Fitting a nanobody to a riboflavin kinase domain

How does a binder grip a surface where greasy side chains, bare backbone and charged groups lie side by side? Covering the greasy parts is usually favorable, but a polar group taken out of water needs a new partner. That is the problem at this site on a riboflavin kinase domain-containing protein from Oceanibaculum.

The target sequence is: MGPAHRGRVAAGRGFASDRMALEPVHQGLQALAGGIGMVPGTLNLLLDLPFVGFLPFYVTEADLGVTVWTDHAPARKGLSIGRALIAGRYRGLILRGDEPDYPANQVEIACEVRLREHLGLADGDRLDFRLVDSFR

The starting nanobody is: QVQLQESGGGLVQAGGSLRLSCAASGTTFIINWMGWYRQAPGKERELVAGIFISGLIDYADSVKSRFTISRDNAKNTVYLQMNSLKPEDTAVYYCAAYIGGLGGSFYWGQGTQVTVSS

Folding the sequences together gives this model.
């Protein structure tokens, strides 16, 4: 289990398109979930420090069967993905885009629970995660 | 309709080998990921190995170095070579496929029994 990564919950872009654009990505990410069902959608987390961790799975449009990642990242060619325990308990995937302007301190989190509702999180609330090699 | 047909299961002694195959039919869409899950009685289904169309591979820790996954994209077929089998590998093995077309969908085979005796 790696070091703790700490940050604050950020607003999603507030666009329905972010959630809709993520739906095909979400479905493909189930392949990396190892039999753990992931809830659709992601939570944005702005880390206290630039992200310095290893995300071992680099997946492309061809791997996920998508044609457009998001309206906001036309230069994106793939996602770097790793498995994590969120808040020390919940199994999830940590995602970062590979476009040059992807913020150094941003990650997106897919999880087995809807984190905002399950943990009562609002924007600015703290959340942490630790990278893991496997969920089992 | 998409169908996944497994073959190669059976009874084998501990230390032995089996090769599972799974052929997908009934689609013209690219199959973006294929893989194998297993489920033993009273346990949750778990990923054994998966392979993306790019060749990116993921193995469960319990089978690393003993199992090898590969795919033949022209035949829409995935293979699982299982070496050094142990009694704890006993399970029903399910083929699975992910097709990103049509908004992303997973498909499952009917399963094939693998039984490893001591």
């Amino acid at each position: 289990m790696g070091p703790a990564h700490r940050g604050r919950v950020a607003a999603g872009r507030g666009f329905a398109s972010d959630r809709m654009a993520l739906e095909p990505v979400h479905q493909g990410l189930q392949a990396l979930a190892g039999g753990i069902g992931m809830v659709p959608g992601t939570l944005n987390l702005l880390l206290d420090l630039p992200f310095v961790g290893f995300l071992p799975f680099y997946v492309t449009e061809a791997d996920l069967g998508v044609t457009v990642w998001t309206d906001h990242a036309p230069a994106r060619k793939g996602l770097s993905i790793g498995r994590a325990l969120i808040a020390g308990r919940y199994r999830g995937l940590i995602l970062r885009g590979d476009e040059p302007d992807y913020p150094a301190n941003q990650v997106e989190i897919a999880c087995e629970v809807r984190l905002r509702e399950h943990l009562g999180l609002a924007d600015g609330d703290r959340l942490d995660f630790r990278l893991v090699d496997s969920f089992r | 309709q998409v169908q996944l047909q497994e073959s190669g299961g059976g009874l084998v002694q501990a230390g032995g080998s089996l090769r599972l195959s799974c052929a997908a039919s009934g689609t013209t869409f690219i199959i973006n990921w294929m893989g194998w899950y297993r489920q033993a009685p009273g346990k949750e289904r778990e990923l054994v190995a998966g392979i993306f169309i790019s060749g990116l591979i993921d193995y469960a820790d319990s089978v690393k170095s003993r199992f090898t996954i590969s795919r033949d994209n022209a035949k829409n077929t995935v293979y699982l070579q299982m070496n050094s089998l142990k009694p704890e590998d006993t399970a029903v093995y399910y083929c699975a496929a992910y097709i990103g077309g049509l908004g992303g969908s997973f498909y499952w085979g009917q399963g094939t029994q693998v039984t490893v005796s001591s």

All structures and binding outcomes here come from computation, not experiment. Each round mutates the template, meaning the best nanobody so far, in its binding loops, CDR1, CDR2 and CDR3.

What happens with Leu56 to Met and Asp58 to Val, both in CDR2? The result is a poorer predicted binder, so the template stays. Met56 rests on the target's Phe57 as leucine did. Val58 meets the target's Leu32, giving up aspartate's contact with Phe57 and its salt bridge to Arg83. The nanobody also shifts, costing its Phe52 and Tyr98 some contacts, so the lost salt bridge is only one possible cause.

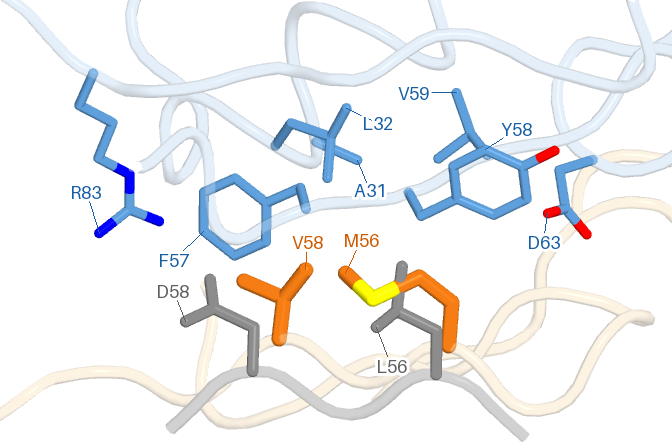
Leu56 to Met and Asp58 to Val near target Leu32, Phe57 and Arg83, with old side chains gray, new ones orange and target residues blue. Each close-up shows one of several predicted models, with close polar atoms joined by dashes; the text goes by what most predictions agree on, which may be fewer bonds.

How about Ser54 to Ile with Leu56 to Ile? Predicted affinity falls sharply. In the template, Ser54 hydrogen bonds to the target's Asp63 through both backbone and side chain, while Leu56 lies against Phe57. The variant cannot be placed reliably, but isoleucine has no hydroxyl to offer a carboxylate, which may contribute.

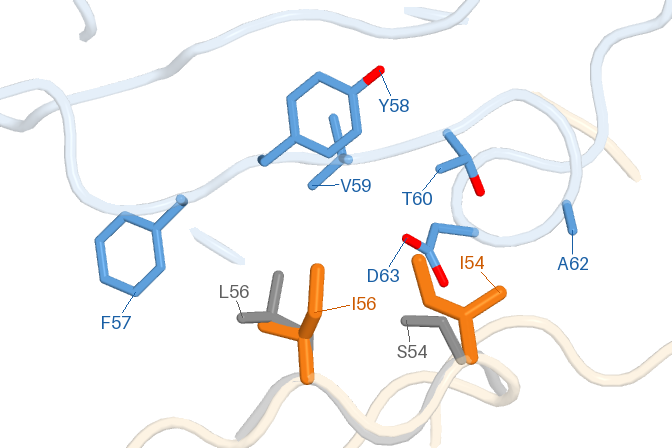
Ser54 to Ile and Leu56 to Ile, overlaid on the template's pose near target Phe57 and Asp63.

What do Phe52 to Ala and Asp58 to Met do? They bring a large predicted loss, with no dependable binding geometry. The ring of Phe52, in CDR2, sits among the target's Ala31, Leu32, Val59 and Asp63. Alanine probably leaves that space unfilled, and neutral methionine cannot form the salt bridge to the target's Arg83.

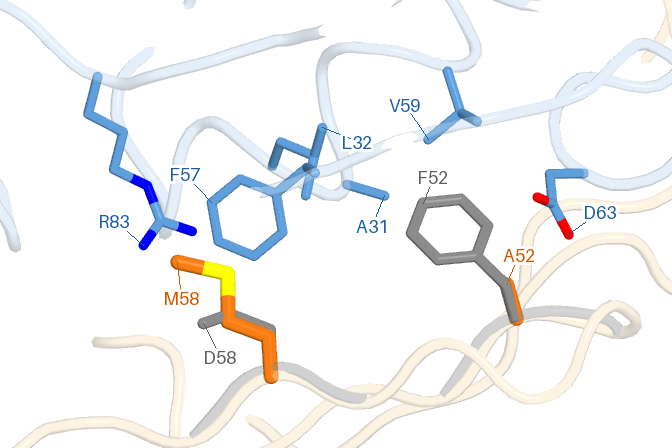
Phe52 to Ala and Asp58 to Met, overlaid on the template's pose near target Leu32, Asp63 and Arg83.

What follows from Trp33 to Tyr in CDR1 and Gly100 to Ala in CDR3? This is a better predicted binder, and it becomes the template. Tyr33 keeps tryptophan's contact with the target's Ala31, and Ala100 settles against the target's Gly65, which glycine only grazed. Elsewhere, Phe52 leaves the target's Val59 and Asp61 loses its hydrogen bond to the target's Ser134. The added methyl may fill a small gap, or the smaller ring may fit better.

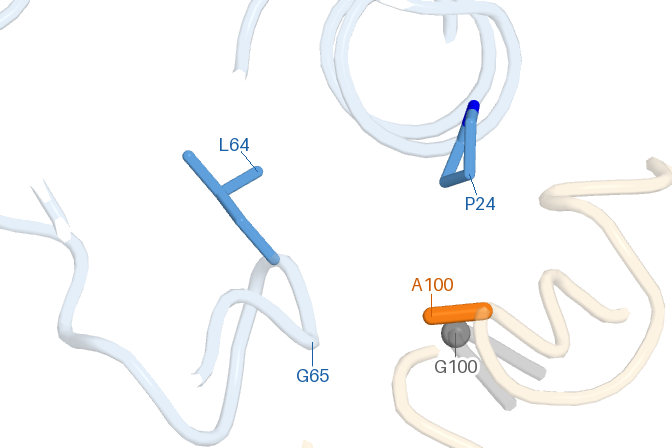
Gly100 to Ala beside target Pro24, Leu64 and Gly65.

How do Ile53 to Phe in CDR2 and Gly104 to Phe in CDR3 fare? The pair scores below the template. Phe53 touches the target's Ala62 as isoleucine did, and Phe104 leans on the target's Pro24, which glycine hardly reached. The nanobody's Glu46 even gains a salt bridge to the target's Arg136. These contacts do not explain the loss.

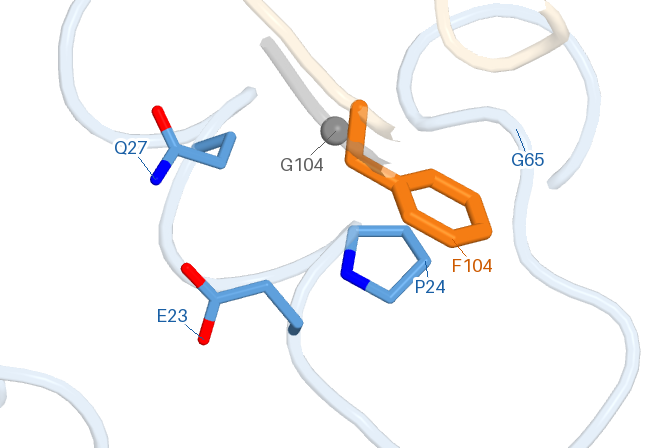
Gly104 to Phe near target Glu23, Pro24 and Gln27.

What about Leu56 to Tyr with Gly103 to Asn? Predicted affinity falls. Tyr56 stays on the target's Phe57 and adds a hydrogen bond to the backbone of neighboring Pro56, while Asn103 in CDR3, like glycine, only brushes the target's Pro24. Other contacts appear too, including Phe52 with the target's Val59, so the cause is unclear. More contacts need not mean a better design.

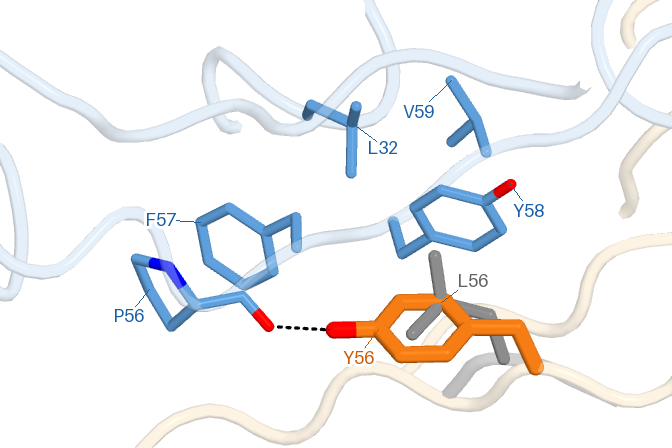
Leu56 to Tyr beside target Pro56, Phe57 and Tyr58.

What if Asp58 to Val is paired with Phe106 to Ser in CDR3? Predicted affinity rises greatly, and both mutations join the template. Val58 trades the target's Phe57 and Arg83 for Ala31 and Leu32, a natural match for a nonpolar side chain. Where Phe106 lay against the target's Gln27 and Ala31, Ser106 hydrogen bonds to Gln27.

The nanobody shifts as well. Its Tyr33 now reaches the target's Gln27 and Gly28, its Leu47 reaches Ala31, and its Tyr98 lets go of Gly28 and Leu64. A better seat on the target's helix is a plausible reason for the gain. Yet Val58 also appeared in a predicted loss, alongside Met56 on an earlier template, so it cannot simply take the credit.

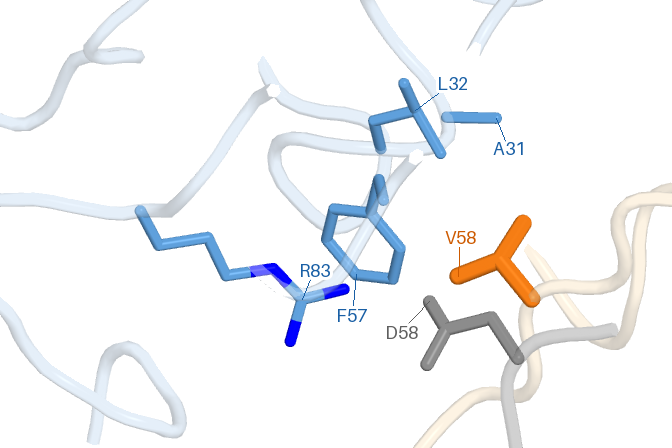
Asp58 to Val among target Ala31, Leu32, Phe57 and Arg83.

How does CDR3 respond to Ala97 to Pro and Gly103 to Ala? The variant is a much poorer predicted binder, with no trustworthy pose. Ala97 only skims the target's Gln27, and Gly103 has no consistent partner, so direct contacts explain little. Proline restricts the backbone and losing glycine reduces its freedom, so the loop's shape may be disturbed.

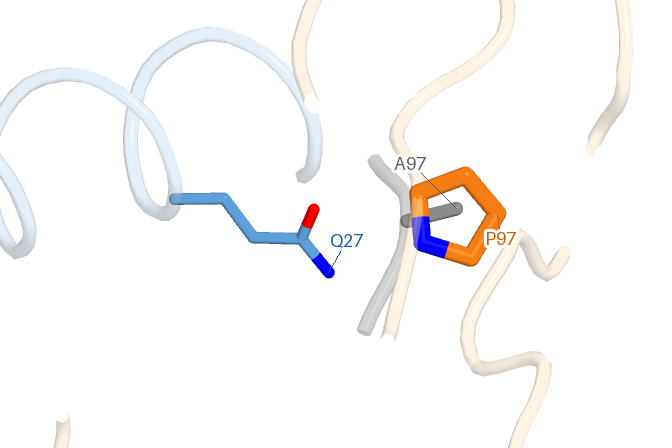
Ala97 to Pro near target Gln27.

What comes of Ile53 to Asn with Leu56 to Tyr? This design scores far below the template, and its placement is uncertain. Ile53 and Leu56 normally cover the target's Ala62 and Phe57, respectively. Both partners are nonpolar, and an amide and a bulky phenol may match them less well in chemistry or shape.

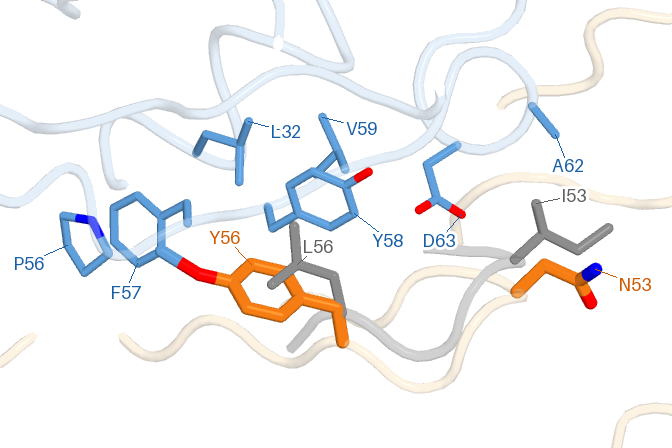
Ile53 to Asn and Leu56 to Tyr near target Phe57 and Ala62.

What happens with Ala97 to Ser and Tyr98 to Ser in CDR3? The predicted loss is large. Position 97 remains at the fringe of the target's Gln27. Tyr98 lay against the target's His26 and Gln27, whereas Ser98 touches Pro24 and hydrogen bonds to Gln27. Tyr33 also slips off the target's Gly28. The new hydrogen bond may be poor compensation for a broad ring.

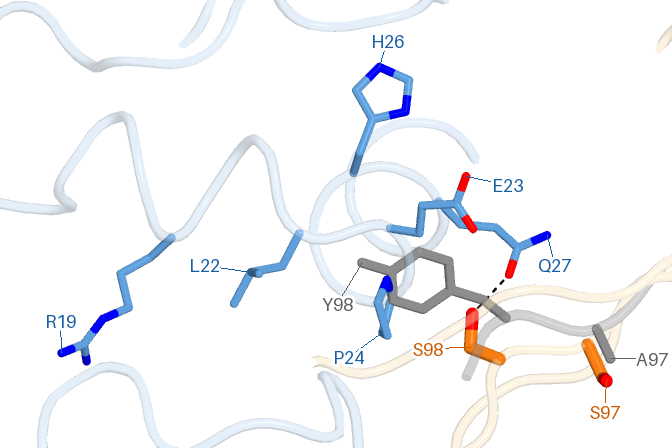
Ala97 to Ser and Tyr98 to Ser near target Pro24, His26 and Gln27.

Where do Leu56 to Gln and Ser106 to Lys lead? They give a poorer predicted binder. Gln56 retains the target's Phe57 and adds a hydrogen bond to the backbone of adjacent Tyr58, and Lys106 bonds to the target's Gln27 as serine did. But the nanobody moves, and despite some new contacts, its Tyr33 leaves the target's Gln27 and Gly28 and its Leu47 leaves Ala31. That looser fit on the helix may outweigh the additions.

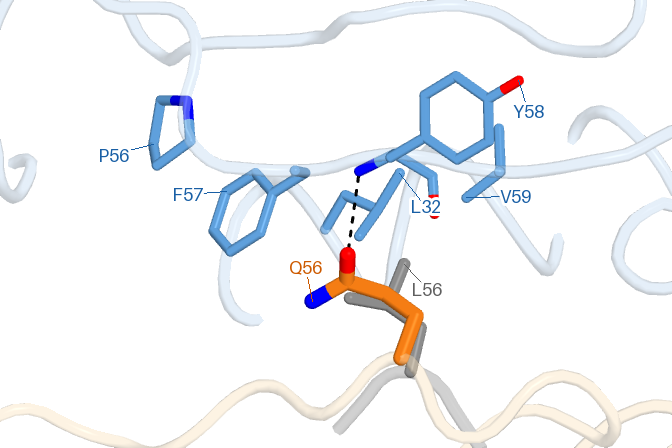
Leu56 to Gln beside target Phe57 and Tyr58.

How about Tyr33 to Ile with Phe52 to Tyr? Predicted affinity drops steeply, and no reliable complex emerges. In the template, Tyr33 spans the target's Gln27, Gly28 and Ala31, while Phe52 fits against Gly28, Leu32 and Asp63. Isoleucine lacks a flat face, and an extra hydroxyl at 52 may be hard to accommodate. Either could be responsible.

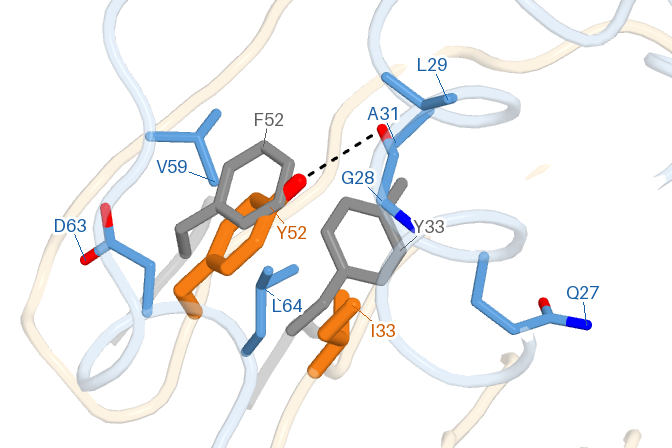
Tyr33 to Ile and Phe52 to Tyr near target Gly28, Ala31 and Asp63.

What do Tyr98 to Trp and Ser106 to Tyr bring? Together they make a predicted loss. Trp98 keeps the target's Gln27 and exchanges His26 for Gly28 and Leu64. Tyr106 replaces serine's hydrogen bond with one to the backbone of the target's Gln27, and lies against that residue and Gln30. Tyr33 loses the target's Gln27 and Gly28, suggesting that the larger rings crowd it away.

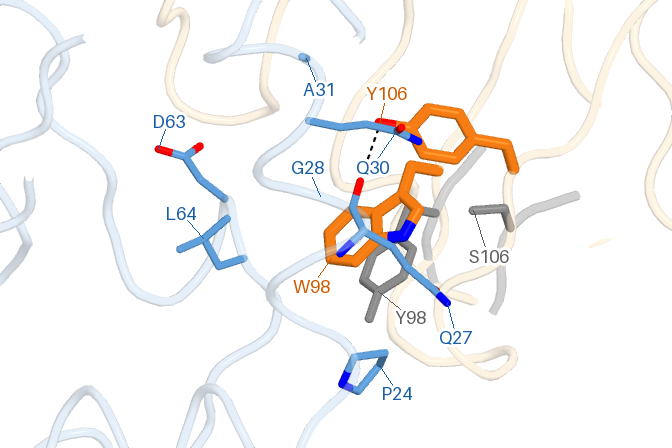
Tyr98 to Trp and Ser106 to Tyr near target Gln27, Gln30 and Leu64.

What is the effect of Tyr33 to Leu with Ala96 to Pro? The design scores well below the template, a large drop. Leu33 only grazes the target's Gln27, Gly28 and Ala31, which tyrosine covered. In CDR3, Pro96 loses alanine's faint touch on the target's Gln27, and Tyr98 comes off His26. Thinner packing and a constrained backbone are both plausible causes.

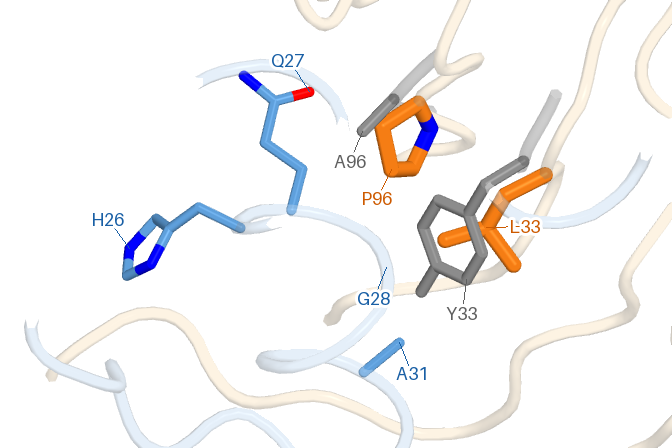
Tyr33 to Leu and Ala96 to Pro near target His26, Gln27, Gly28 and Ala31.

And if Tyr33 to Leu comes with Phe52 to His? This is a far poorer predicted binder, with no convincing pose. Both original rings meet the target's Gly28, where the lack of a side chain lets a flat group approach the helix closely. Leucine is not flat, and histidine is smaller and more polar than phenylalanine, so that fit probably suffers.

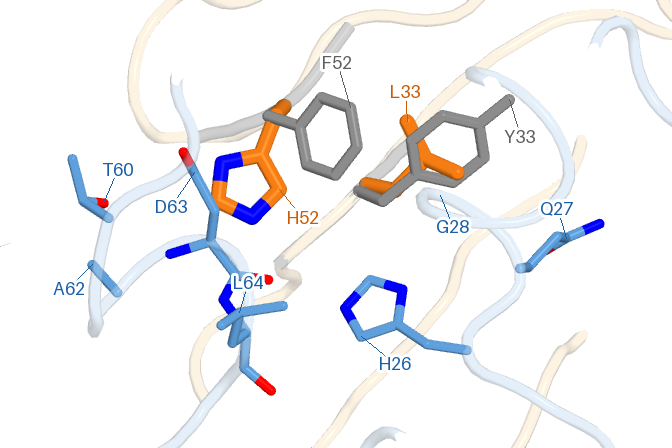
Tyr33 to Leu and Phe52 to His, overlaid on the template's pose near target Gln27, Gly28 and Asp63.

How do Ser54 to Ala and Leu56 to Ile compare with the template? Predicted affinity falls a long way. Ala54 keeps the backbone hydrogen bond to the target's Asp63 but lacks the one from serine's hydroxyl. Ile56 contacts the target's Tyr58 instead of Phe57. The missing hydroxyl is a likely factor, although Ile56 was also present when Ser54 became isoleucine and may share the blame.

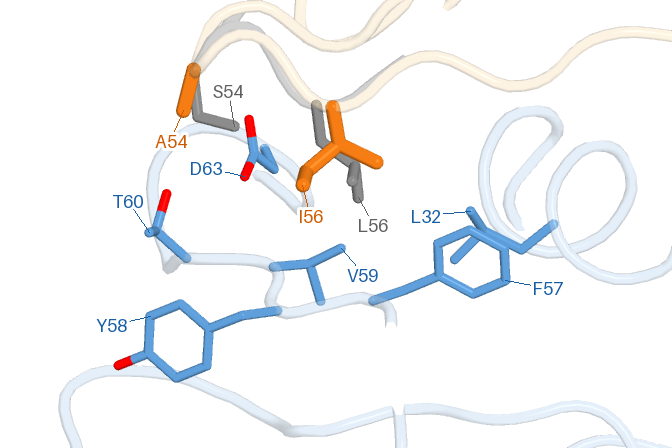
Ser54 to Ala and Leu56 to Ile near target Phe57, Tyr58 and Asp63.

What happens with Phe52 to Pro and Ser54 to Leu? The result is a large predicted loss, and the binding geometry is unresolved. The mutations remove the ring that meets the target's Gly28, Leu32 and Asp63, along with the hydroxyl that bonds to Asp63. Proline may also distort CDR2.

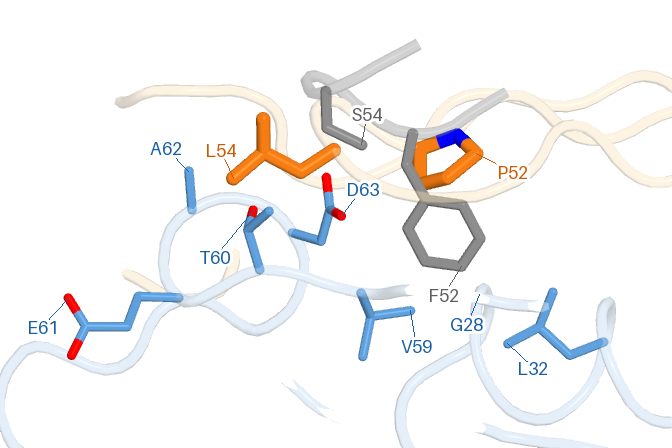
Phe52 to Pro and Ser54 to Leu, overlaid on the template's pose near target Gly28, Leu32 and Asp63.

The best design overall carries Trp33 to Tyr, Asp58 to Val, Gly100 to Ala and Phe106 to Ser. It is a far better predicted binder than the starting nanobody, and its interface is modelled with confidence.

Its sequence is: QVQLQESGGGLVQAGGSLRLSCAASGTTFIINYMGWYRQAPGKERELVAGIFISGLIVYADSVKSRFTISRDNAKNTVYLQMNSLKPEDTAVYYCAAYIAGLGGSSYWGQGTQVTVSS

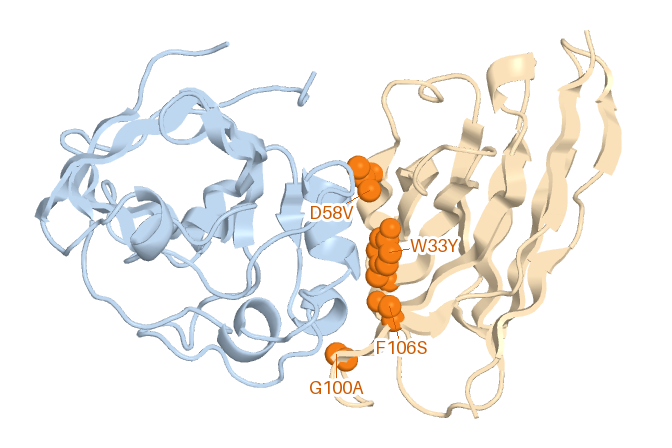
The final complex, with the target pale blue, the nanobody pale orange and side chains that differ from the start as orange spheres.

So what does this target want? Because mutations came in pairs, preferences at single positions are inferences. The predictions favor aromatic rings along the target's stretch from His26 to Leu32, supplied by the nanobody's Tyr33, Phe52 and Tyr98. Around them they favor aliphatic side chains: Val58 on the target's Ala31 and Leu32, Leu56 on its Phe57, Ile53 on its Ala62 and Ala100 on its Gly65. The favored polar side chains are small, with Ser54 bonding to the target's Asp63 and Ser106 to its Gln27. The nanobody's Asn32, Tyr37, Leu47 and Asp61 also touch the target but were never varied.

The predictions disfavor designs that replace Phe52, Ser54 or Leu56, remove the ring at 33 or 98, put a bulky residue at 106, or introduce proline at the base of CDR3. An extra hydrogen bond or salt bridge does not reliably help, and the best design does without the bridge to the target's Arg83. What they appear to reward most is a close fit against the target's helix, with its Gln27 and Asp63 each given a small hydrogen-bonding partner.